Researcher: The target is a DUF192 domain-containing protein from a Candidatus Woesearchaeota archaeon, possibly just one domain of it, and the design is a 74-residue minibinder.

Target sequence: MLIPIKVNNQIIQAKLCNNILTRALGLLFSYKKSALLVSSKESRLKTSIHTFFMLNSIDVIWLDKDKRIIEIKTLKPFRHHTPKSKAKYILEIPSNTINNITKIDFKINI

Starting binder: MALFWLLEAEGDPPDGRPEIRRKSKALVEVYRRHPGLKLIVAPYISWYASLSRNELGDKAKAAELERFYRENLQ

Here is the predicted structure of the unmutated complex.
């Protein structure tokens, strides 16, 4: 399922990954796609990510439970990263899609 | 075939030493039953070794997984 996410002043479409299967698949074997991963709990280790089998670099934005940006990192394929602080949401977008990301907003209908 | 996908689906990033131990054991067993899945299994074993060493301070488990990787997955 794709959902709209506001990034700065732009709207992007991202794959909603809010269960074990979609979080595990993420953007696996994808090219230039975006995803919003939703962790089952606010956590540092549970919001670790990898870029195994990806075809492009991504910008990864970690958000806390209040949707505030806590960390941004660009990852090449076949890398992994654990955020320095607890996060609830992870936005993955192709690198260089949006410069100087400072605002993220979205709604998830559960 | 969806077997390795099912293991990956259960394999949300581990959130502690017990999860690392359980998930890495499952991945090792997948590799032993299906050596053709080496390229799929190897990155996750390497990742779990890194989490063990760098995030959890579990040097014994990290060394075990690093050795398994060197002997089987390189």
């Amino acid at each position: 399922m794709l959902i709209p996410i506001k990034v700065n002043n732009q709207i992007i479409q991202a794959k909603l990954c809010n269960n074990i299967l979609t979080r595990a698949l993420g953007l696996l074997f994808s090219y230039k796609k975006s995803a919003l991963l939703v962790s089952s709990k606010e956590s540092r280790l549970k919001t670790s990510i990898h870029t195994f089998f990806m075809l492009n670099s991504i910008d990864v934005i970690w958000l806390d439970k209040d949707k505030r940006i806590i960390e941004i990192k660009t990852l090449k394929p076949f890398r992994h990263h654990t955020p320095k602080s607890k996060a609830k949401y992870i936005l993955e977008i192709p690198s260089n899609t949006i410069n100087n990301i400072t605002k993220i907003d979205f709604k998830i209908n559960i | 075939m969806a077997l390795f996908w099912l293991l990956e689906a259960e394999g949300d990033p581990p959130d502690g030493r017990p999860e690392i131990r359980r998930k890495s054991k499952a991945l090792v067993e997948v590799y032993r039953r299906h050596p053709g899945l080496k390229l799929i299994v190897a990155p996750y074993i390497s990742w779990y070794a890194s989490l063990s060493r760098n995030e959890l301070g579990d040097k014994a488990k990290a060394a075990e997984l690093e050795r398994f990787y060197r002997e089987n997955l390189q």

What is the site like?

Modeller: It combines a helical patch around Ile20, Arg23 and Ala24 with loops carrying basic Lys41, Arg44 and Lys46 and aromatic His50, Phe52, Phe53 and His80. All the structures and binding effects here are computed, and none has been measured.

Researcher: The first round changes the binder's proline 13 to tyrosine and aspartate 15 to serine, both in a loop. Pro13 lies against the target's Lys46 and Ser48 and hydrogen-bonds to Lys46 through its backbone. Asp15 touches Lys46 and forms a salt bridge with Lys41. What happens?

Modeller: Computed binding goes down, and the variant cannot be placed reliably on the target. Losing either proline's rigidity or aspartate's charge could be responsible.

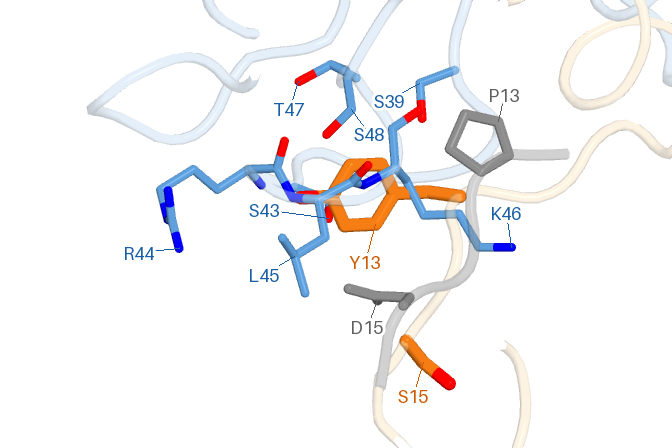
Proline 13 to tyrosine and aspartate 15 to serine, overlaid on the parent's pose near Lys46 and Ser48, with old side chains gray, new ones orange and target residues blue. Each close-up shows one of several predicted models, with close polar atoms joined by dashes; the text goes by what most predictions agree on, which may be fewer bonds.

Researcher: What about phenylalanine 4 to tyrosine, in the first helix? Phe4 has no lasting contact with the target.

Modeller: Predicted binding is unchanged, so the starting design remains the parent, the best so far. Tyr4 makes no lasting contact either, so its hydroxyl presumably has nothing to offer.

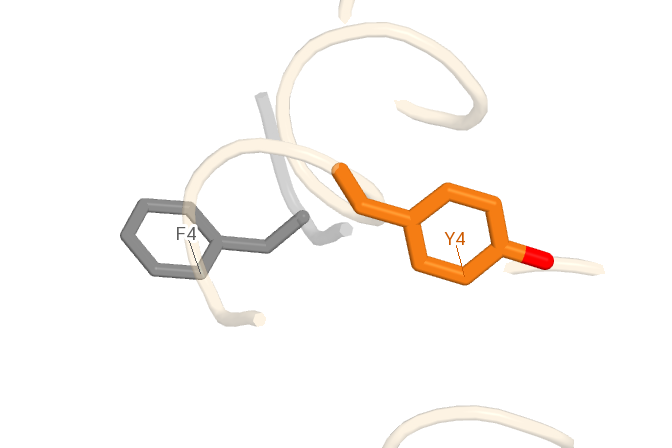
Phenylalanine 4 to tyrosine, with no target residue near enough to draw.

Researcher: In the same helix, glutamate 10 to methionine? Glu10 also lacks a consistent target contact.

Modeller: That is a predicted gain, and it becomes the parent. Met10 grazes the target's Ala24, and the binder's Tyr44 gains a hydrogen bond to His50. An uncharged side chain may sit more easily beside alanine, though so light a touch explains little.

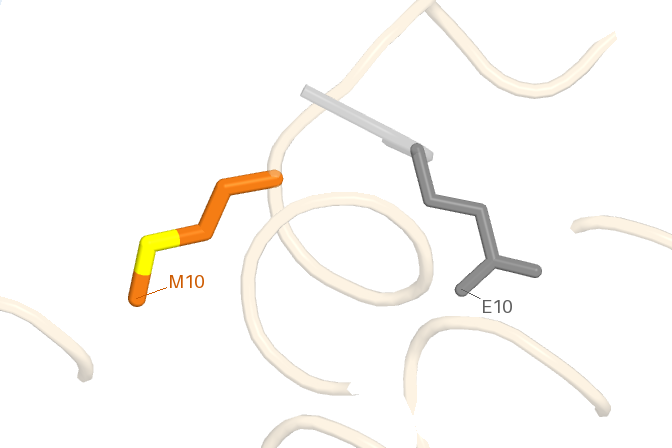
Glutamate 10 to methionine, with the old binder overlaid on the new pose and no target residue in range.

Researcher: Next is aspartate 12 to asparagine. Asp12, in the loop, forms a salt bridge with the target's Arg23.

Modeller: Computed binding holds level, and the parent stays. Asn12 hydrogen-bonds to Lys46 instead, while Met10 settles against Ala24 and makes a backbone hydrogen bond to His50. But the binder's Ile40 leaves Phe53, and its Lys23 comes near the like-charged Lys46. These changes may cancel.

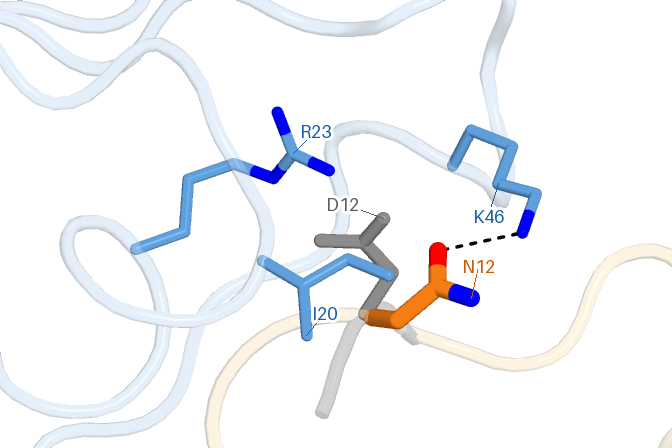
Aspartate 12 to asparagine, with the target's Ile20, Arg23 and Lys46.

Researcher: In the third helix, how do proline 43 to glutamate and glutamate 55 to methionine fare together? Pro43 rests on the target's Phe52 and Phe53. Glu55 forms a salt bridge with Arg44 and touches Leu45 and Thr82.

Modeller: The pair is computed to be unfavorable. Glu43 meets Phe52 and Phe78 but not Phe53, and the binder's Ile40 picks up Phe52. Met55 keeps Leu45 and Thr82 but loses the salt bridge. That loss, or a charge among aromatic rings, could be the cost.

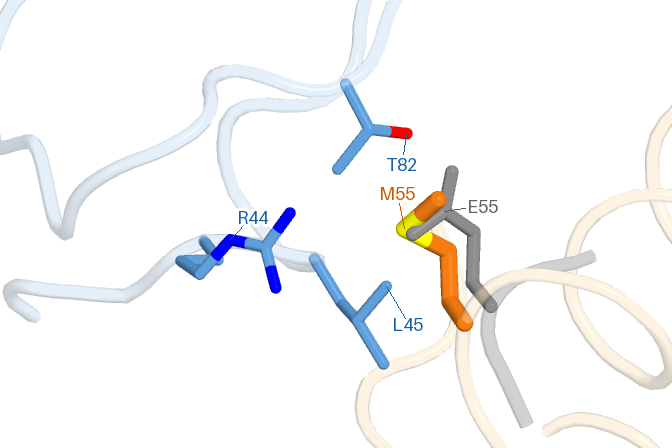
Glutamate 55 to methionine, with the target's Arg44, Leu45 and Thr82.

Researcher: And methionine 10 to phenylalanine, where Met10 just brushes the target's Ala24?

Modeller: There is no real predicted change, so Met10 stays. The ring only skims Ala24 too, apparently adding little. Elsewhere, the binder's Asp15 gains a hydrogen bond to Ser43 and its Leu7 loses Leu21.

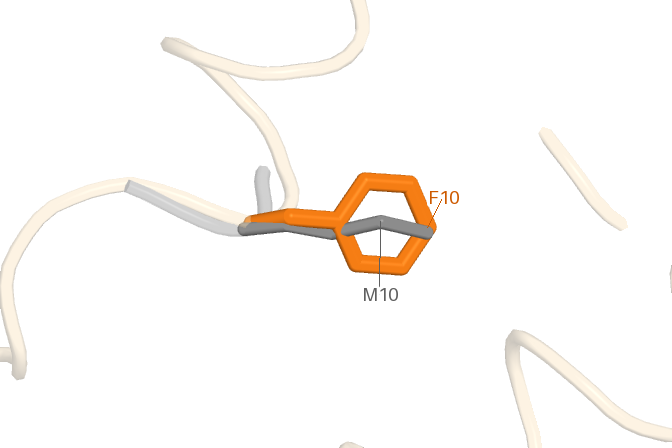
Methionine 10 to phenylalanine, with no target residue close enough to show.

Researcher: Take aspartate 12 to glutamine, again replacing the salt bridge partner of the target's Arg23.

Modeller: It gives a predicted loss. Gln12 lies along Arg23 and hydrogen-bonds to it, but neighboring Pro13 loses its backbone bond to Lys46. The longer side chain may pull the loop out of position.

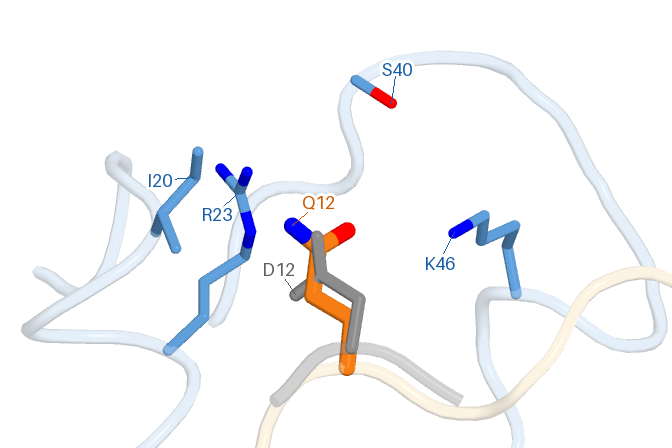
Aspartate 12 to glutamine, with the target's Ile20, Arg23, Ser40 and Lys46.

Researcher: What does proline 13 to aspartate do? Pro13 still touches the target's Lys46 and Ser48, with its backbone bonded to Lys46.

Modeller: Computed binding goes down sharply, and no trustworthy pose emerges. An acid near lysine looks attractive, but proline's ring restricts the backbone, and that probably matters more here.

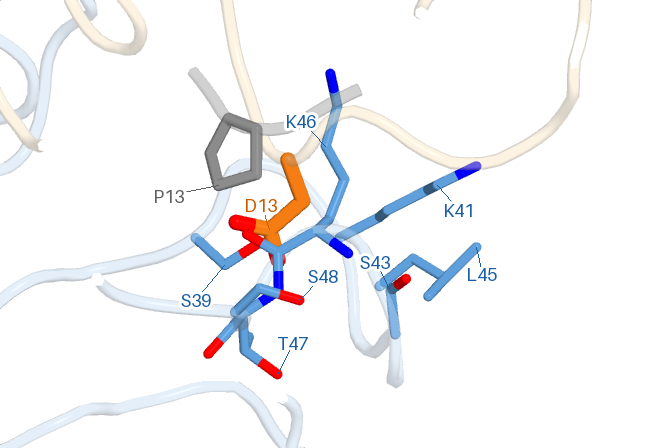
Proline 13 to aspartate, overlaid on the parent's pose near the target's Lys41, Lys46 and Ser48.

Researcher: Now tryptophan 47 to serine, in the third helix. Trp47 spans the target's Ser48, Ile49, His50, Phe52 and His80.

Modeller: The substitution is computed to be unfavorable. Ser47 reaches only Phe52 and His80, and the binder's Leu7 loses Leu21. The small side chain probably leaves surface uncovered with nothing to compensate.

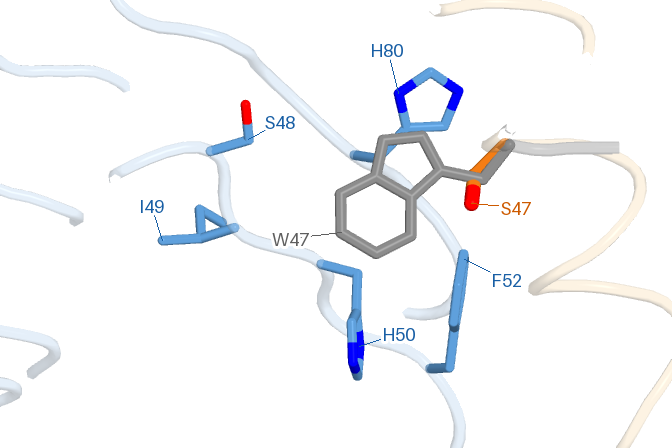
Tryptophan 47 to serine, with the target's Ser48, Ile49, His50, Phe52 and His80.

Researcher: This round pairs glycine 16 to asparagine with glutamate 55 to leucine. Gly16, in the loop, just grazes the target's Leu45. Glu55 bridges to Arg44 and touches Leu45 and Thr82.

Modeller: Together they bring a predicted loss. Asn16 has no persistent contact, and Leu55 keeps Leu45 and Thr82 but offers Arg44 no polar partner. That may be the cost, though replacing a flexible glycine could also strain the loop.

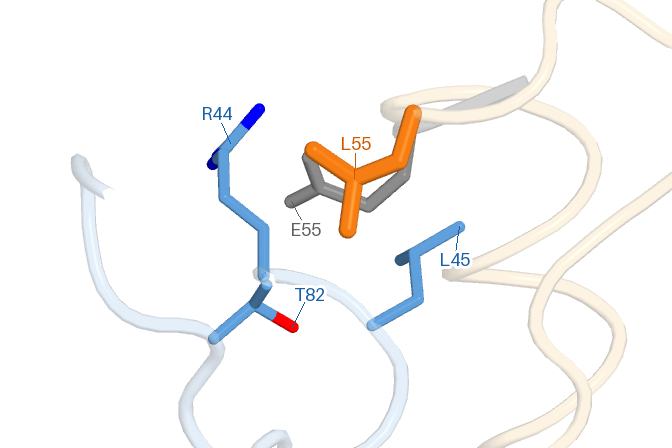
Glutamate 55 to leucine, with the target's Arg44, Leu45 and Thr82.

Researcher: How about methionine 1 to serine with glutamate 55 to glutamine? Met1, at the chain's tip, has no stable target contact, and Glu55 has the same partners as before.

Modeller: Computed binding goes up, and both enter the parent. Ser1 makes no stable contact. Gln55 keeps Leu45 and Thr82 and hydrogen-bonds to Arg44, suggesting that a neutral polar partner is enough for that arginine. Neither substitution is tested alone, so the credit cannot be assigned.

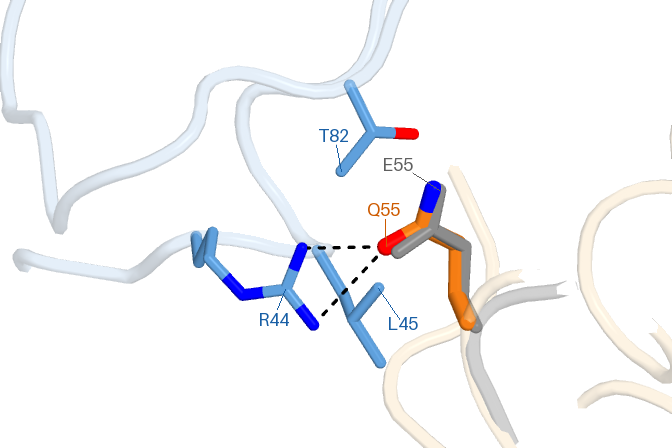
Glutamate 55 to glutamine, with the target's Arg44, Leu45 and Thr82.

Researcher: Then methionine 10 to lysine with aspartate 15 to glutamate? Met10 brushes the target's Ala24, while Asp15 bridges to Lys41 and touches Lys46.

Modeller: Computed binding goes down. Lys10 hydrogen-bonds to Ala24's backbone, and Glu15 keeps its partners while adding Leu45 and a hydrogen bond to Ser43. However, the binder's Tyr44 loses its bond to His50 and its Trp47 loses Ile49. Local additions may come at the expense of the third helix's fit.

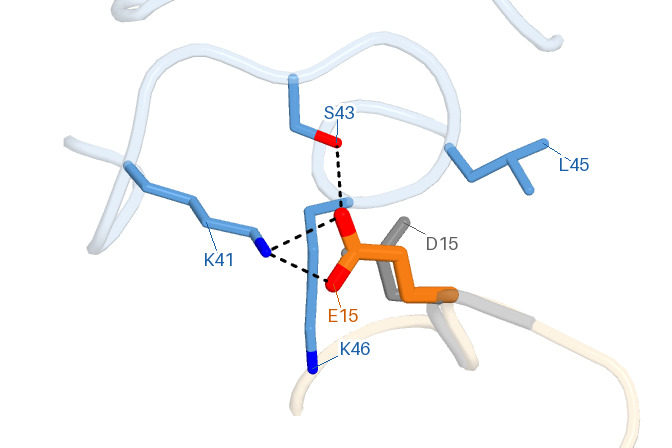
Aspartate 15 to glutamate, with the target's Lys41, Ser43, Leu45 and Lys46.

Researcher: What of tryptophan 47 to glutamate? Trp47 still covers the target's Ser48, Ile49, His50, Phe52 and His80.

Modeller: Predicted binding is about the same, and Trp47 stays. Like serine, Glu47 reaches only Phe52 and His80, and the binder's Ile40 loses Phe53. This time, though, Met10 settles against Ala24, and the backbones of Met10 and Gly11 hydrogen-bond to the target's His50 and Arg23, respectively. That may offset the missing ring.

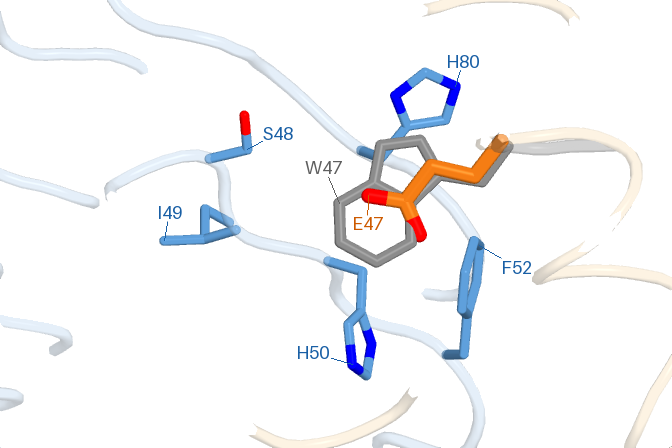
Tryptophan 47 to glutamate, with the target's Ser48, Ile49, His50, Phe52 and His80.

Researcher: And proline 13 to tryptophan, where Pro13 meets the target's Ser48 and bonds to Lys46?

Modeller: The predicted loss is large, and the binder's placement becomes uncertain. Tryptophan removes the backbone restraint and probably adds more bulk than the spot can hold.

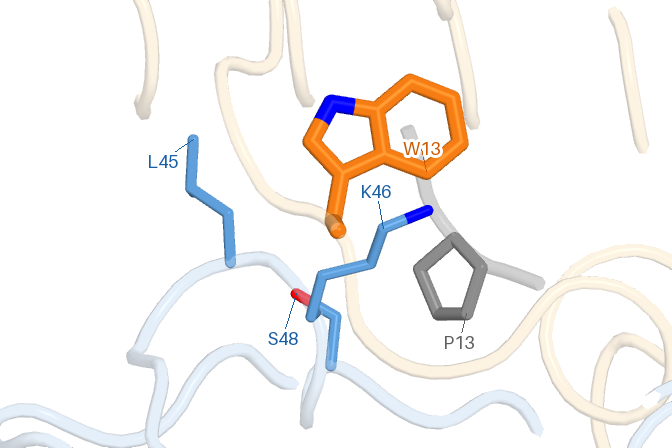
Proline 13 to tryptophan, overlaid on the parent's pose near the target's Leu45, Lys46 and Ser48.

Researcher: Next door, aspartate 12 to tryptophan? Asp12 still pairs with the target's Arg23.

Modeller: That is computed to be unfavorable. Trp12 leans on Ile20, but the salt bridge goes, as does Pro13's backbone bond to Lys46. As with glutamine, a larger residue seems to displace the loop.

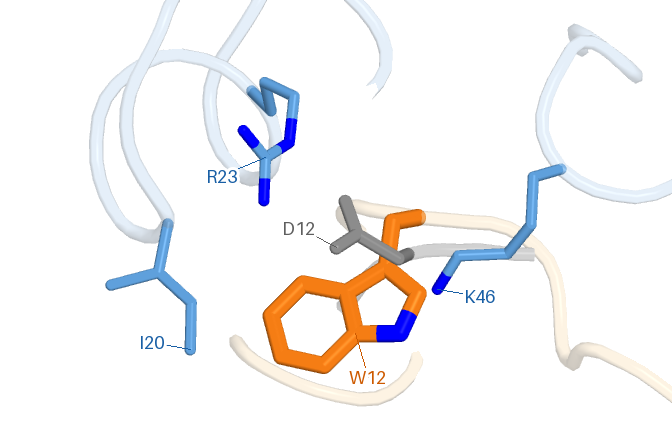
Aspartate 12 to tryptophan, with the target's Ile20, Arg23 and Lys46.

Researcher: Aspartate 12 to asparagine comes up again, now on the parent with Ser1 and Gln55. Asp12 has its salt bridge to the target's Arg23.

Modeller: Here it is computed to be favorable, and it is carried forward. Asn12 touches Ile20 and hydrogen-bonds to Lys46. Met10 settles against Ala24 with a backbone bond to His50, and Gly11's backbone bonds to Arg23, although Ile40 loses Phe53. The Ile20 contact and Gly11 bond are not among the earlier asparagine variant's gains and may tip the balance. The contacts do not explain why the parent matters.

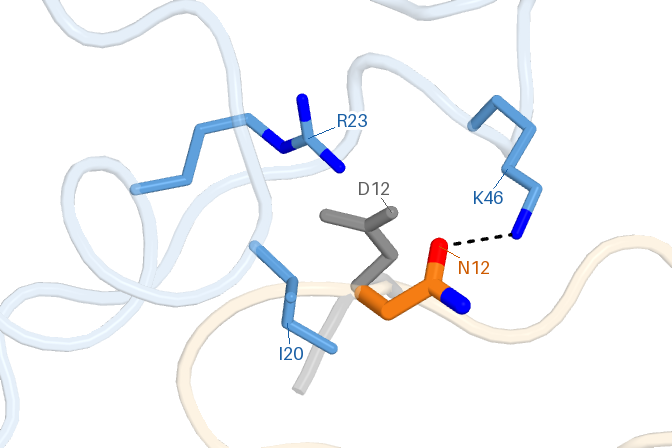
Aspartate 12 to asparagine in this parent, with the target's Ile20, Arg23 and Lys46.

Researcher: What happens with methionine 10 to tryptophan? Met10 now rests on the target's Ala24, with its backbone bonded to His50.

Modeller: Computed binding goes down steeply. Trp10 holds no lasting contact, and the binder's Leu7, Gly11 and Asn12 lose their links to Leu21, Arg23 and Lys46, respectively. Phenylalanine is tolerated in an earlier parent, but this larger ring may push the whole segment away.

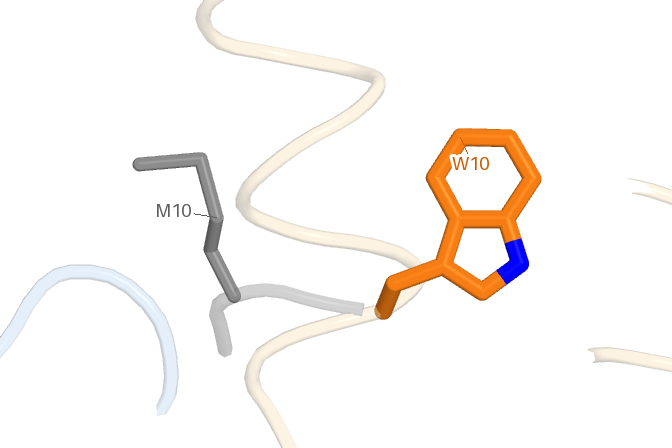
Methionine 10 to tryptophan, with the old binder overlaid on the new pose and no target residue in range.

Researcher: And proline 13 to isoleucine? Pro13 retains its backbone bond to the target's Lys46 and its contacts with Lys46 and Ser48.

Modeller: It brings a large predicted loss. Ile13 keeps both interactions with Lys46 but loses Ser48, and Met10's backbone bond to His50 disappears. A nonpolar side chain apparently cannot replace proline's shape and rigidity.

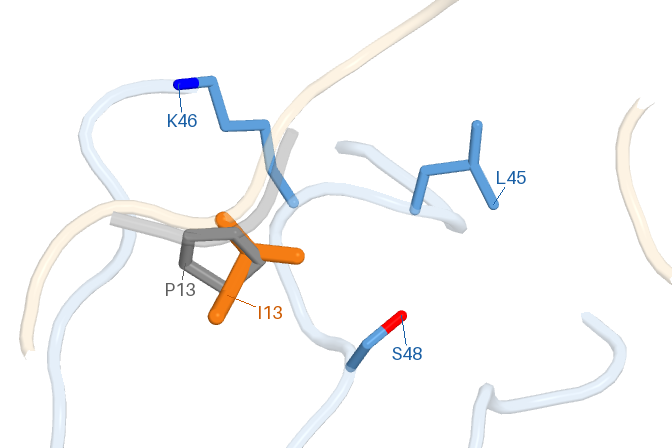
Proline 13 to isoleucine, with the target's Leu45, Lys46 and Ser48.

Researcher: Which design comes out best overall?

Modeller: The one combining methionine 1 to serine, glutamate 10 to methionine, aspartate 12 to asparagine and glutamate 55 to glutamine. Its predicted binding is far better than the starting design's, and its interface is modelled with confidence.

Final binder: SALFWLLEAMGNPPDGRPEIRRKSKALVEVYRRHPGLKLIVAPYISWYASLSRNQLGDKAKAAELERFYRENLQ

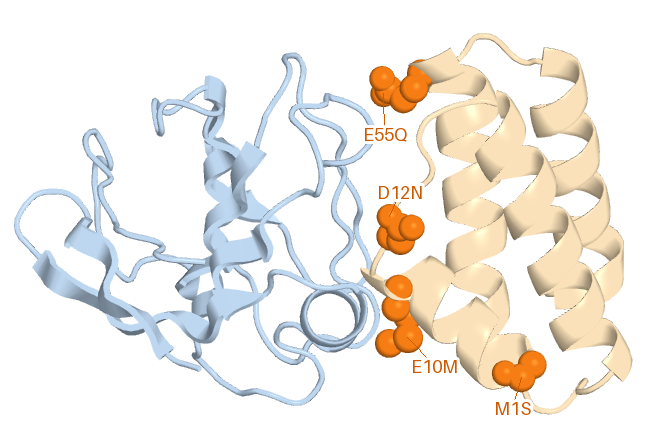
The whole final complex, with the target pale blue, the binder pale orange and side chains that differ from the start as orange spheres.

Researcher: So what does this target want from a binder?

Modeller: The predictions favor a well-shaped loop against the target's Lys46, with proline at binder position 13 and a short polar residue at 12, ideally asparagine in this background. The binder's Asp15 and Glu19 supply acids for Lys41 and Lys46, though neither is tested alone. At 10, flexible, uncharged methionine suits Ala24, with nearby backbone bonds reaching His50 and Arg23.

On the third helix, the binder's Pro43, Tyr44 and Trp47 cover the aromatic patch around Phe52, although glutamate is tolerated at 47. Position 55 appears to need a polar tip for Arg44 on a chain that also reaches Leu45 and Thr82, as glutamine provides.

The predictions argue against replacing Pro13, larger residues at 12, tryptophan at 10 and serine at 47. Less certainly, since the evidence comes from paired substitutions, they also disfavor a purely nonpolar residue at 55.